# Reading a minibinder's interface with a Lactobacillus FMN-binding protein

The surface this binder covers is mostly loop, with short stretches of helix, and it mixes charged side chains, hydrophobic ones and exposed backbone. It belongs to an FMN-binding domain-containing protein from Lactobacillus, and the 65-residue minibinder meets it with two helices. All structures and binding outcomes here come from a predictive model, not from measurement.

Target sequence: MKFKSGSYSSELEKPVKLKADVEIKNNQITDVKLSSAKGERKIEPELEAEFKGQIVSAQSVNIDGISSASILTKAVKSVVGNALAQARLDEESK

Starting binder: MRKLSKREIRRIKRRIRRLDRRIDRLTAILEAGTSSRRMERIYERRLDNAQDTYLDLVNILAANQ

The two are predicted to dock like this:
């Protein structure tokens, strides 16, 4: 999978209001930042670090996530996946 | 309260699982559409409240680890 270097953002309102900022350098995901799309709520730094660690290690959204937070995991995979779609250089053979 | 007891953690995890199901249900209702604008706003407010509580509880567990 090939990514264009840069910064990409996406956000969701369902199932959880969530925003992701993804950094790509040299065809690699180097950072993932998560914030609540509802400005009064914060994402605990340990949650952000766990999701970032899994995504950076896997270089994809194909991760286990956090088993006690399945809805949040689903939202993270979706919003980061949308950001990564913006970074793709080639569609899958399309 | 820096450390939660095992009982408190279990109760919070149970609440999170119930909210998980509630959020799924409310999301499905809103995606399928409702019979009126008034009902749509009621479900949206319920979803918003459930999401807030869900995130608060998940944050509490994460901070405890």
């Amino acid at each position: 999978m090939k990514f264009k270097s840069g910064s990409y953002s996406s956000e969701l309102e369902k199932p959880v209001k969530l925003k992701a900022d993804v950094e790509i350098k040299n065809n690699q995901i180097t950072d993932v930042k998560l914030s609540s799309a509802k400005g009064e709520r914060k994402i605990e730094p340990e949650l952000e670090a766990e999701f970032k660690g899994q995504i950076v290690s896997a270089q994809s959204v194909n991760i286990d996530g956090i088993s006690s937070a399945s809805i949040l995991t689903k939202a993270v995979k979706s919003v980061v996946g949308n950001a990564l779609a913006q970074a793709r250089l080639d569609e899958e053979s399309k | 309260m820096r450390k939660l007891s095992k009982r408190e953690i279990r109760r919070i995890k149970r609440r999170i699982r119930r909210l998980d199901r509630r959020i799924d249900r409310l999301t499905a209702i809103l995606e399928a559409g409702t019979s009126s604008r008034r009902m749509e706003r009621i479900y949206e407010r319920r979803l918003d409240n459930a999401q807030d509580t869900y995130l608060d509880l998940v944050n509490i567990l994460a901070a405890n680890q």

Each design mutates the incumbent, the best binder so far, and is compared with it. Mutations always refer to the binder.

## Design 1

What does D20E, in the first helix, do to the starting binder?

Prediction: It scores far above the start and becomes the incumbent. Aspartate already hydrogen-bonds to target S70 and the backbone of target I71. Glutamate keeps these bonds and also reaches the S70 backbone, so its extra length probably seats the carboxylate better. Binder Q51 also gains contacts with target V16 and K17.

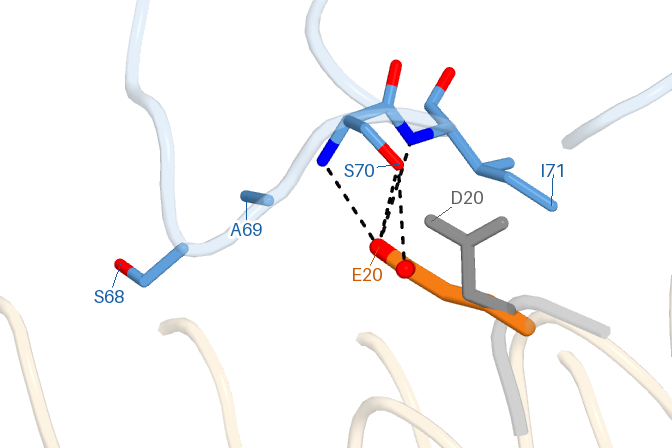
D20E beside target S68 to I71, with the old side chain gray, the new one orange and target residues blue. The close-ups each come from a single predicted structure, whose polar contacts are dashed; some don't hold up in repeat predictions, and the text doesn't count them.

## Design 2

How does I16F/E20D/D52S compare with the incumbent?

Prediction: It is expected to be a much weaker binder, and the model cannot place it reliably. The mutations enlarge a residue near target S68, shorten the glutamate and remove salt bridges to target K38 and R41. The starting binder docks with D20, so that reversal alone seems insufficient to explain the result.

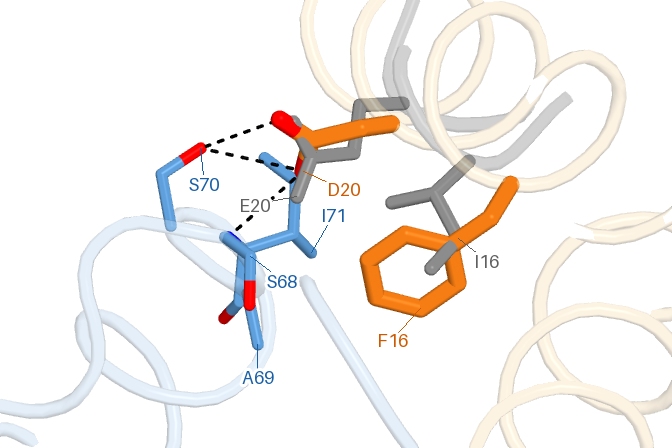
E20D and I16F near target S68 to I71.

## Design 3

What follows from L47M in the second helix?

Prediction: The mutation is predicted to be harmless but brings no gain, so the incumbent stays. Methionine rests against target K14 as leucine does, suggesting that either flexible hydrophobic chain suits this spot.

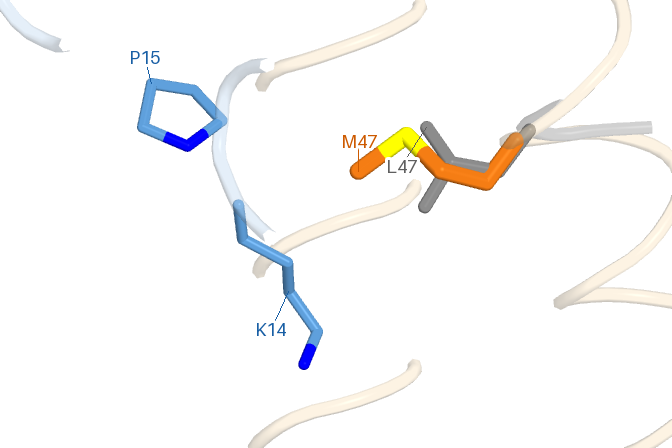
L47M next to target K14 and P15.

## Design 4

How does I23L/D24W/A63N fare?

Prediction: It scores below the incumbent. Binder residue 23 shifts from target P15 to I71, the new tryptophan lies against both, and the asparagine meets target E44. However, binder Q51 loses its hydrogen bond to target K17, and binder Y54 its bond to the target I71 backbone. The added bulk may disturb the fit, though no single mutation can be blamed.

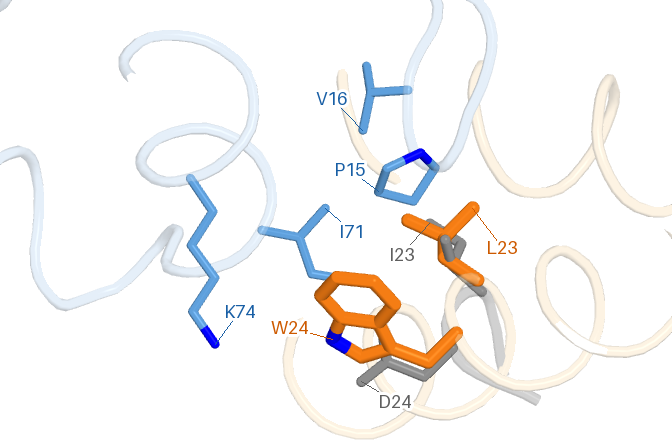
I23L and D24W among target P15, V16, I71 and K74.

## Design 5

What is the effect of D52S/L55F/L61Y, all in the second helix?

Prediction: The set is computed to be strongly unfavorable. Serine trades salt bridges with target K38 and R41 for a hydrogen bond to R41. Phenylalanine reaches beyond target R41 and I43 to V16, K17, L18 and L72, while tyrosine leans on target S68. The same Q51 and Y54 bonds disappear from the binder as in design 4, so the larger rings may be crowding the interface.

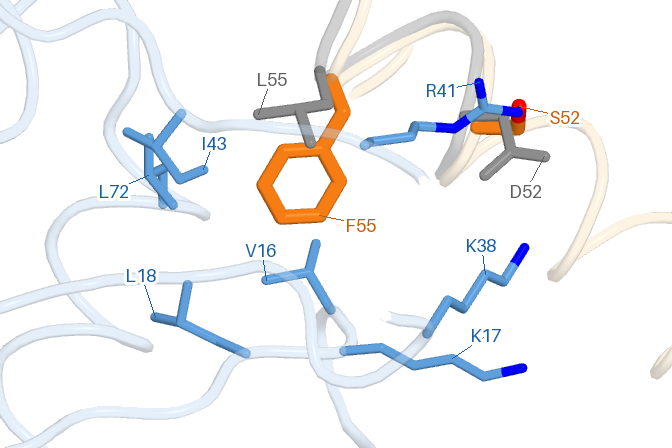
L55F and D52S with target V16 to L18, K38, R41, I43 and L72.

## Design 6

What happens with T27I in the first helix?

Prediction: It is predicted to be helpful, and this design takes over as incumbent. Threonine touches target K14, whereas isoleucine covers both K14 and P15. A wholly nonpolar side chain plausibly suits the proline ring and the lysine's hydrocarbon stem. The gain comes even though binder I23, L30 and Q51 lose packing against target P15, K14 and V16, respectively.

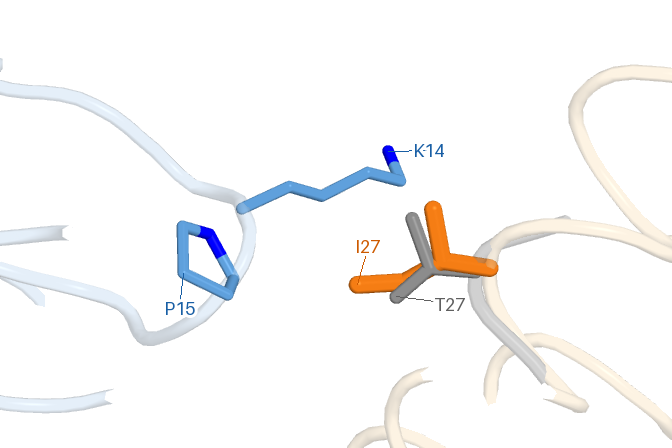
T27I against target K14 and P15.

## Design 7

Where does K13N/E20L/L61M rank?

Prediction: It scores far below the incumbent, with no dependable docked structure. Binder K13 and L61 only graze target S68, but E20 hydrogen-bonds to target S70 and I71, which a leucine side chain cannot do. That loss is the likeliest cause, although it is not isolated here.

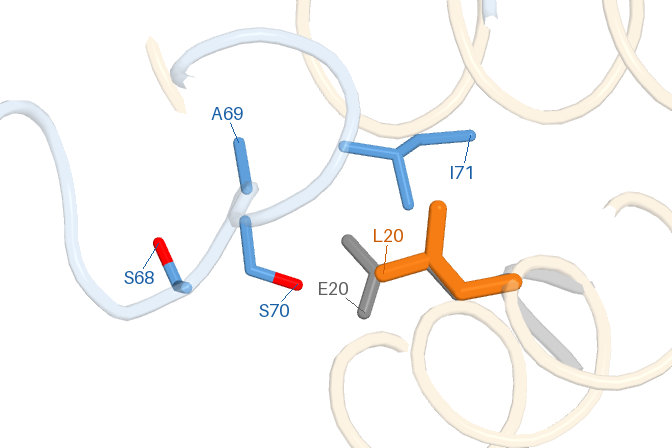
E20L, laid onto the earlier design's pose, by target S68 to I71.

## Design 8

What does E31D/D52S/V58I do?

Prediction: This is expected to be a weaker binder. Aspartate 31 makes a new salt bridge with target K14, and isoleucine 58 adds target L72 to the valine's partners, target L47 and A69. Serine 52 gives up the bridge to target K38 and most contact with R41. Either that loss or crowding at position 58 could outweigh the additions.

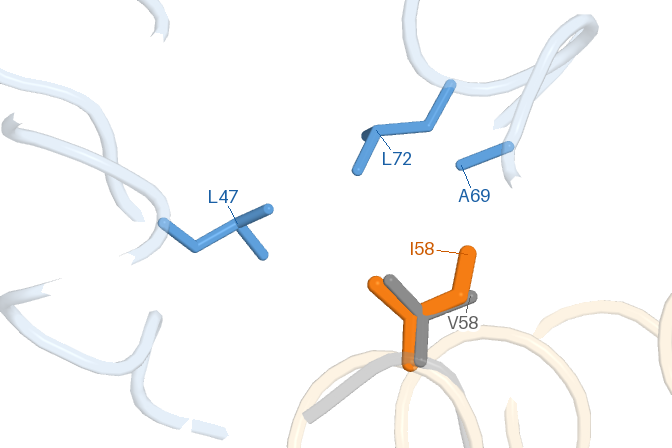
V58I among target L47, A69 and L72.

## Design 9

How does the binder respond to E20L/Y54E/A63K?

Prediction: The combination is predicted to be very harmful, leaving the binding position uncertain. Leucine again removes the polar group at position 20, and lysine replaces a small residue beside target E44. Binder Y54 lies on target V16, I71 and L72 and hydrogen-bonds to the L72 backbone, so a charged glutamate is probably a poor substitute in that hydrophobic patch.

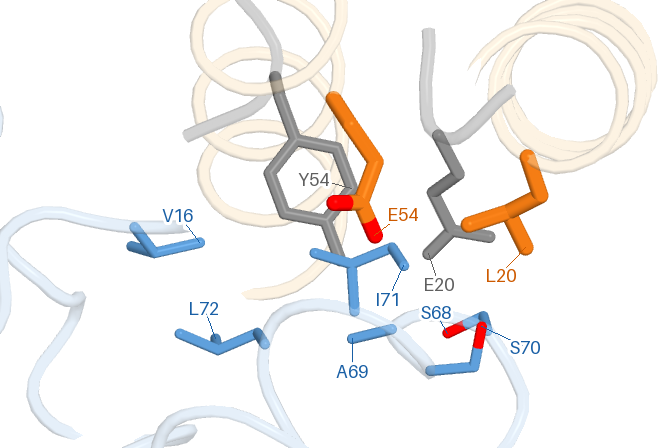
Y54E and E20L with target V16 and S68 to L72.

## Design 10

What comes of I27E?

Prediction: It is computed to be unfavorable. Glutamate touches target K14 and P15 just as isoleucine does, but forms no salt bridge with the lysine. Together with design 6, this suggests that the site rewards a nonpolar surface more than an opposite charge.

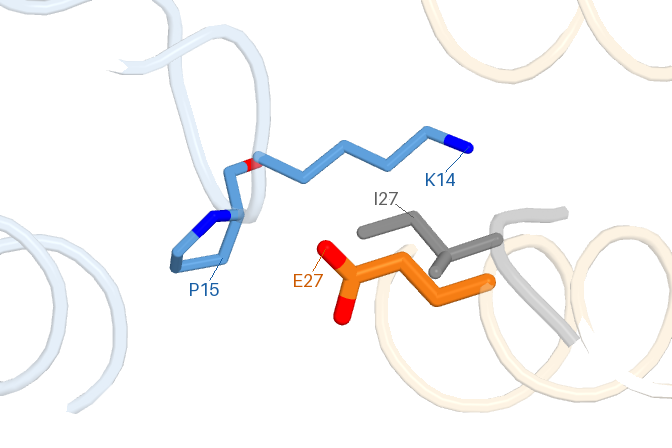
I27E beside target K14 and P15.

## Design 11

How does D48E/D56W/L61I compare?

Prediction: It scores below the incumbent. Glutamate 48 keeps the salt bridge to target K17 but loses the one to K38. Tryptophan 56 lies against target R41 where aspartate paired with its charge, and residue 61 remains peripheral. Binder Q51 also exchanges its bond to target K17 for packing on V16. Poorer charge pairing is a plausible explanation.

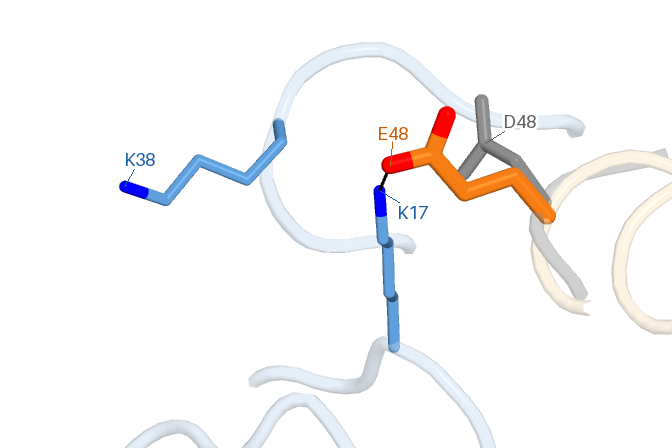
D48E near target K17 and K38.

## Design 12

What is the result of D24L/D52Y/L55M?

Prediction: The design is expected to be a stronger binder and becomes the incumbent. Leucine 24 settles on target I71, which aspartate hardly reaches. Tyrosine 52 gives up the bridge to target K38 and lies along E40 and R41, while methionine 55 contacts target R41 and L72 in place of I43. Better nonpolar coverage may account for the gain, but the credit belongs to the set.

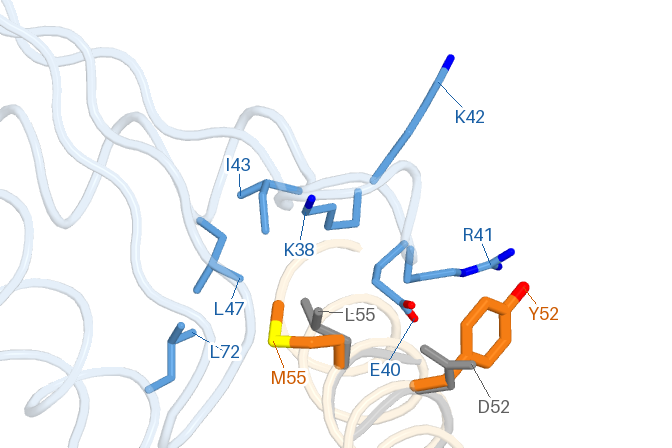
L55M and D52Y with target K38, E40 to I43, L47 and L72.

## Design 13

What does the charge reversal K13E do?

Prediction: It scores about level with the incumbent, which is retained. Lysine only brushes target S68, and glutamate has no lasting contact with the target. This position appears too peripheral for its charge to matter.

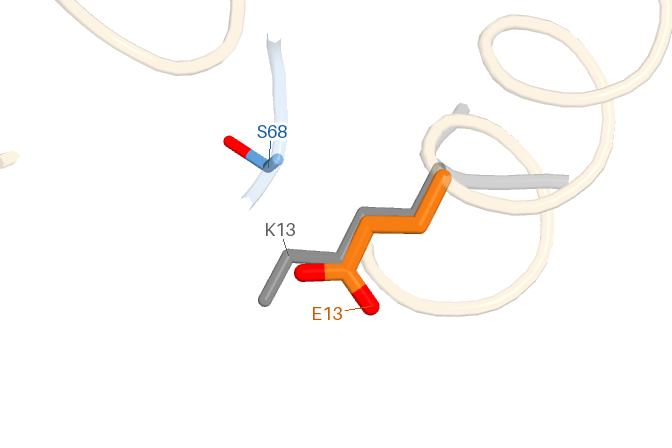
K13E near target S68.

## Design 14

How does R2H/I16K/D48T fare?

Prediction: It is computed to be highly unfavorable. Histidine in the binder's N-terminal loop loses the salt bridge to target E46, and threonine 48 touches target K17 without pairing with its charge. Lysine 16 gains a hydrogen bond to the target S68 backbone, but binder E20 loses its bond to the target I71 backbone. These polar losses may together explain the drop.

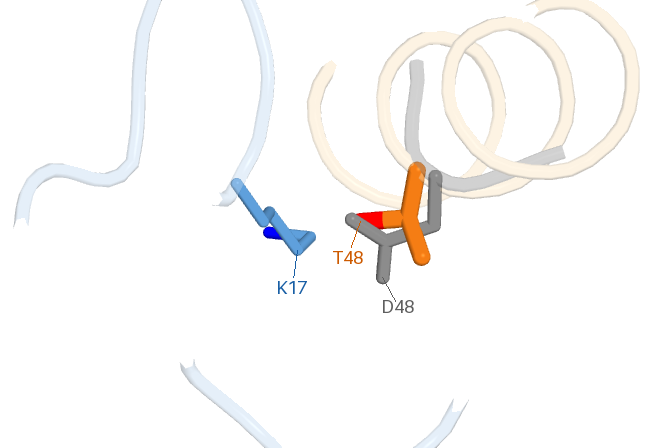
D48T next to target K17.

## Design 15

What follows from I16V/E20N/L47G?

Prediction: This is expected to be a far weaker binder, and no trustworthy complex emerges. Binder I16 and L47 have only marginal contact with target S68 and K14, respectively. Asparagine lacks the reach and charge that glutamate brings to target S70 and I71, and glycine may loosen the second helix. Their effects cannot be separated.

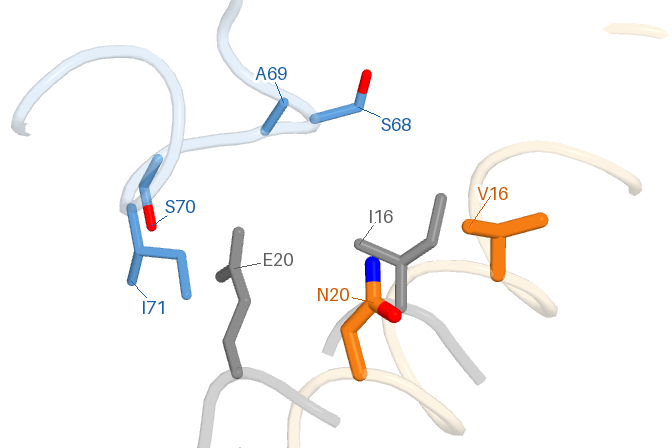
E20N and I16V, laid onto the earlier design's pose, near target S68 to I71.

## Design 16

What is the effect of E20M alone?

Prediction: It is predicted to be harmful. Methionine still touches target I71, but the hydrogen bonds from position 20 to target S70 and I71 vanish. A new bond from binder Y54 to the target I71 backbone does not make up the difference. Alongside design 1, this suggests the site needs a carboxylate as well as length.

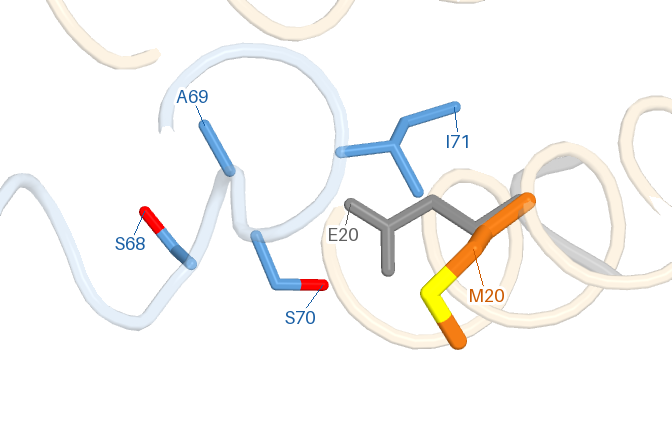
E20M beside target S68 to I71.

## Design 17

What happens with Y52G?

Prediction: The change is computed to be neutral, and the incumbent stays. Glycine loses the tyrosine's contact with target E40 and nearly all contact with R41. The ring therefore seems dispensable, which points to D24L, L55M or both as the source of the gain in design 12. It also cautions against blaming earlier drops on the small serine at position 52.

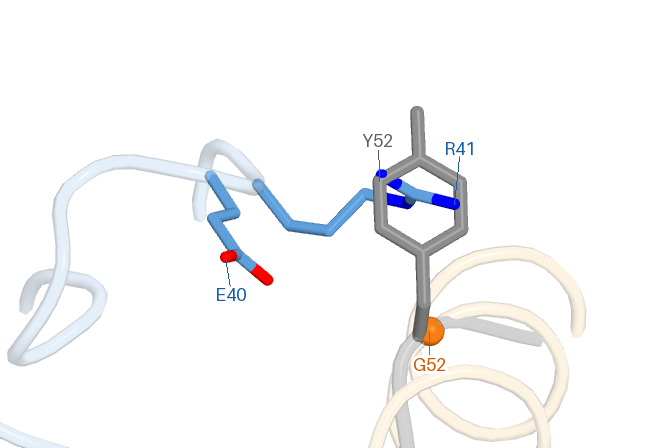
Y52G by target E40 and R41.

## Design 18

Where does I23V/L47F/N59D rank?

Prediction: It scores below the incumbent. Valine 23 stays on target I71, and phenylalanine 47 spreads over target K14 and P15, while binder Q51 trades its bonds to the target E13 and P15 backbone for one to the K17 backbone. Aspartate 59 keeps the bond to the target E44 backbone but loses that to K42, perhaps because it lacks asparagine's hydrogen-bond donor. Either disturbance could contribute.

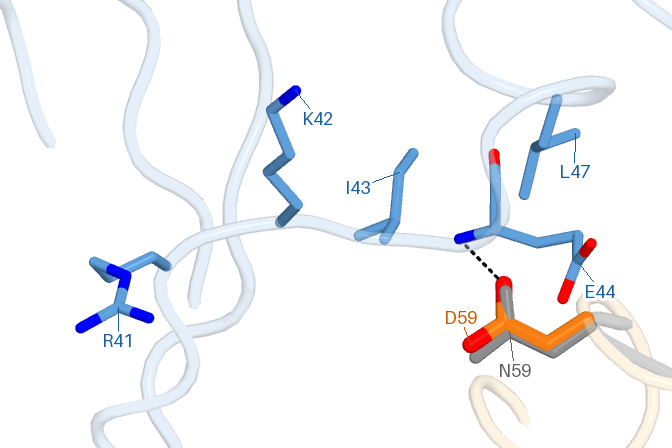
N59D with target R41 to E44 and L47.

## The resulting binder

The best overall is design 12, which carries D20E/D24L/T27I/D52Y/L55M. It scores far above the start, and its interface is predicted with confidence.

Final binder: MRKLSKREIRRIKRRIRRLERRILRLIAILEAGTSSRRMERIYERRLDNAQYTYMDLVNILAANQ

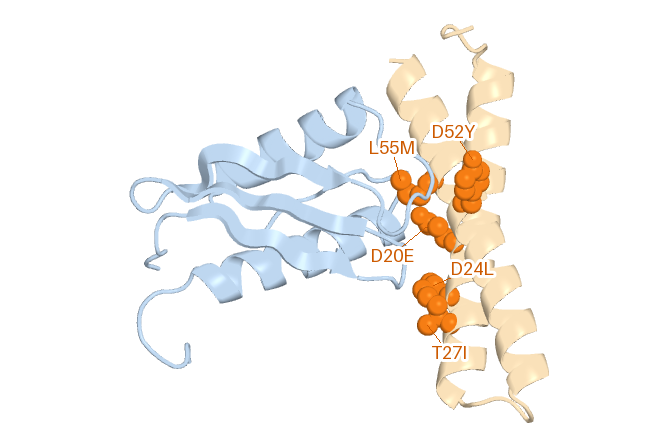
The final complex, with the target pale blue, the binder pale orange and side chains that differ from the start as orange spheres.

## What this target wants

The predictions most clearly favor glutamate at binder position 20, long enough to hydrogen-bond with target S70 and the backbone of S70 and I71. They also favor isoleucine at 27 over target K14 and P15. Binder I23 and L24 cover target I71, and M55 reaches target R41 and L72, although L24 and M55 are supported only as part of a set.

The rest of the modelled interface looks worth preserving, with less direct evidence. Binder Y54 and V58 supply an aromatic ring and a compact hydrophobic group for the patch around target V16, L47, A69 and L72. The amides of binder Q51 and N59 bond to target loop backbone, and binder R2, D48 and D56 pair with target E46, K17 and R41, respectively.

Binder positions 13 and 52 appear tolerant, and 47 accepts methionine. The predictions disfavor shortening the glutamate at 20 or removing its charge, putting an acid at 27, and combinations that add bulky rings at the expense of existing hydrogen bonds or salt bridges.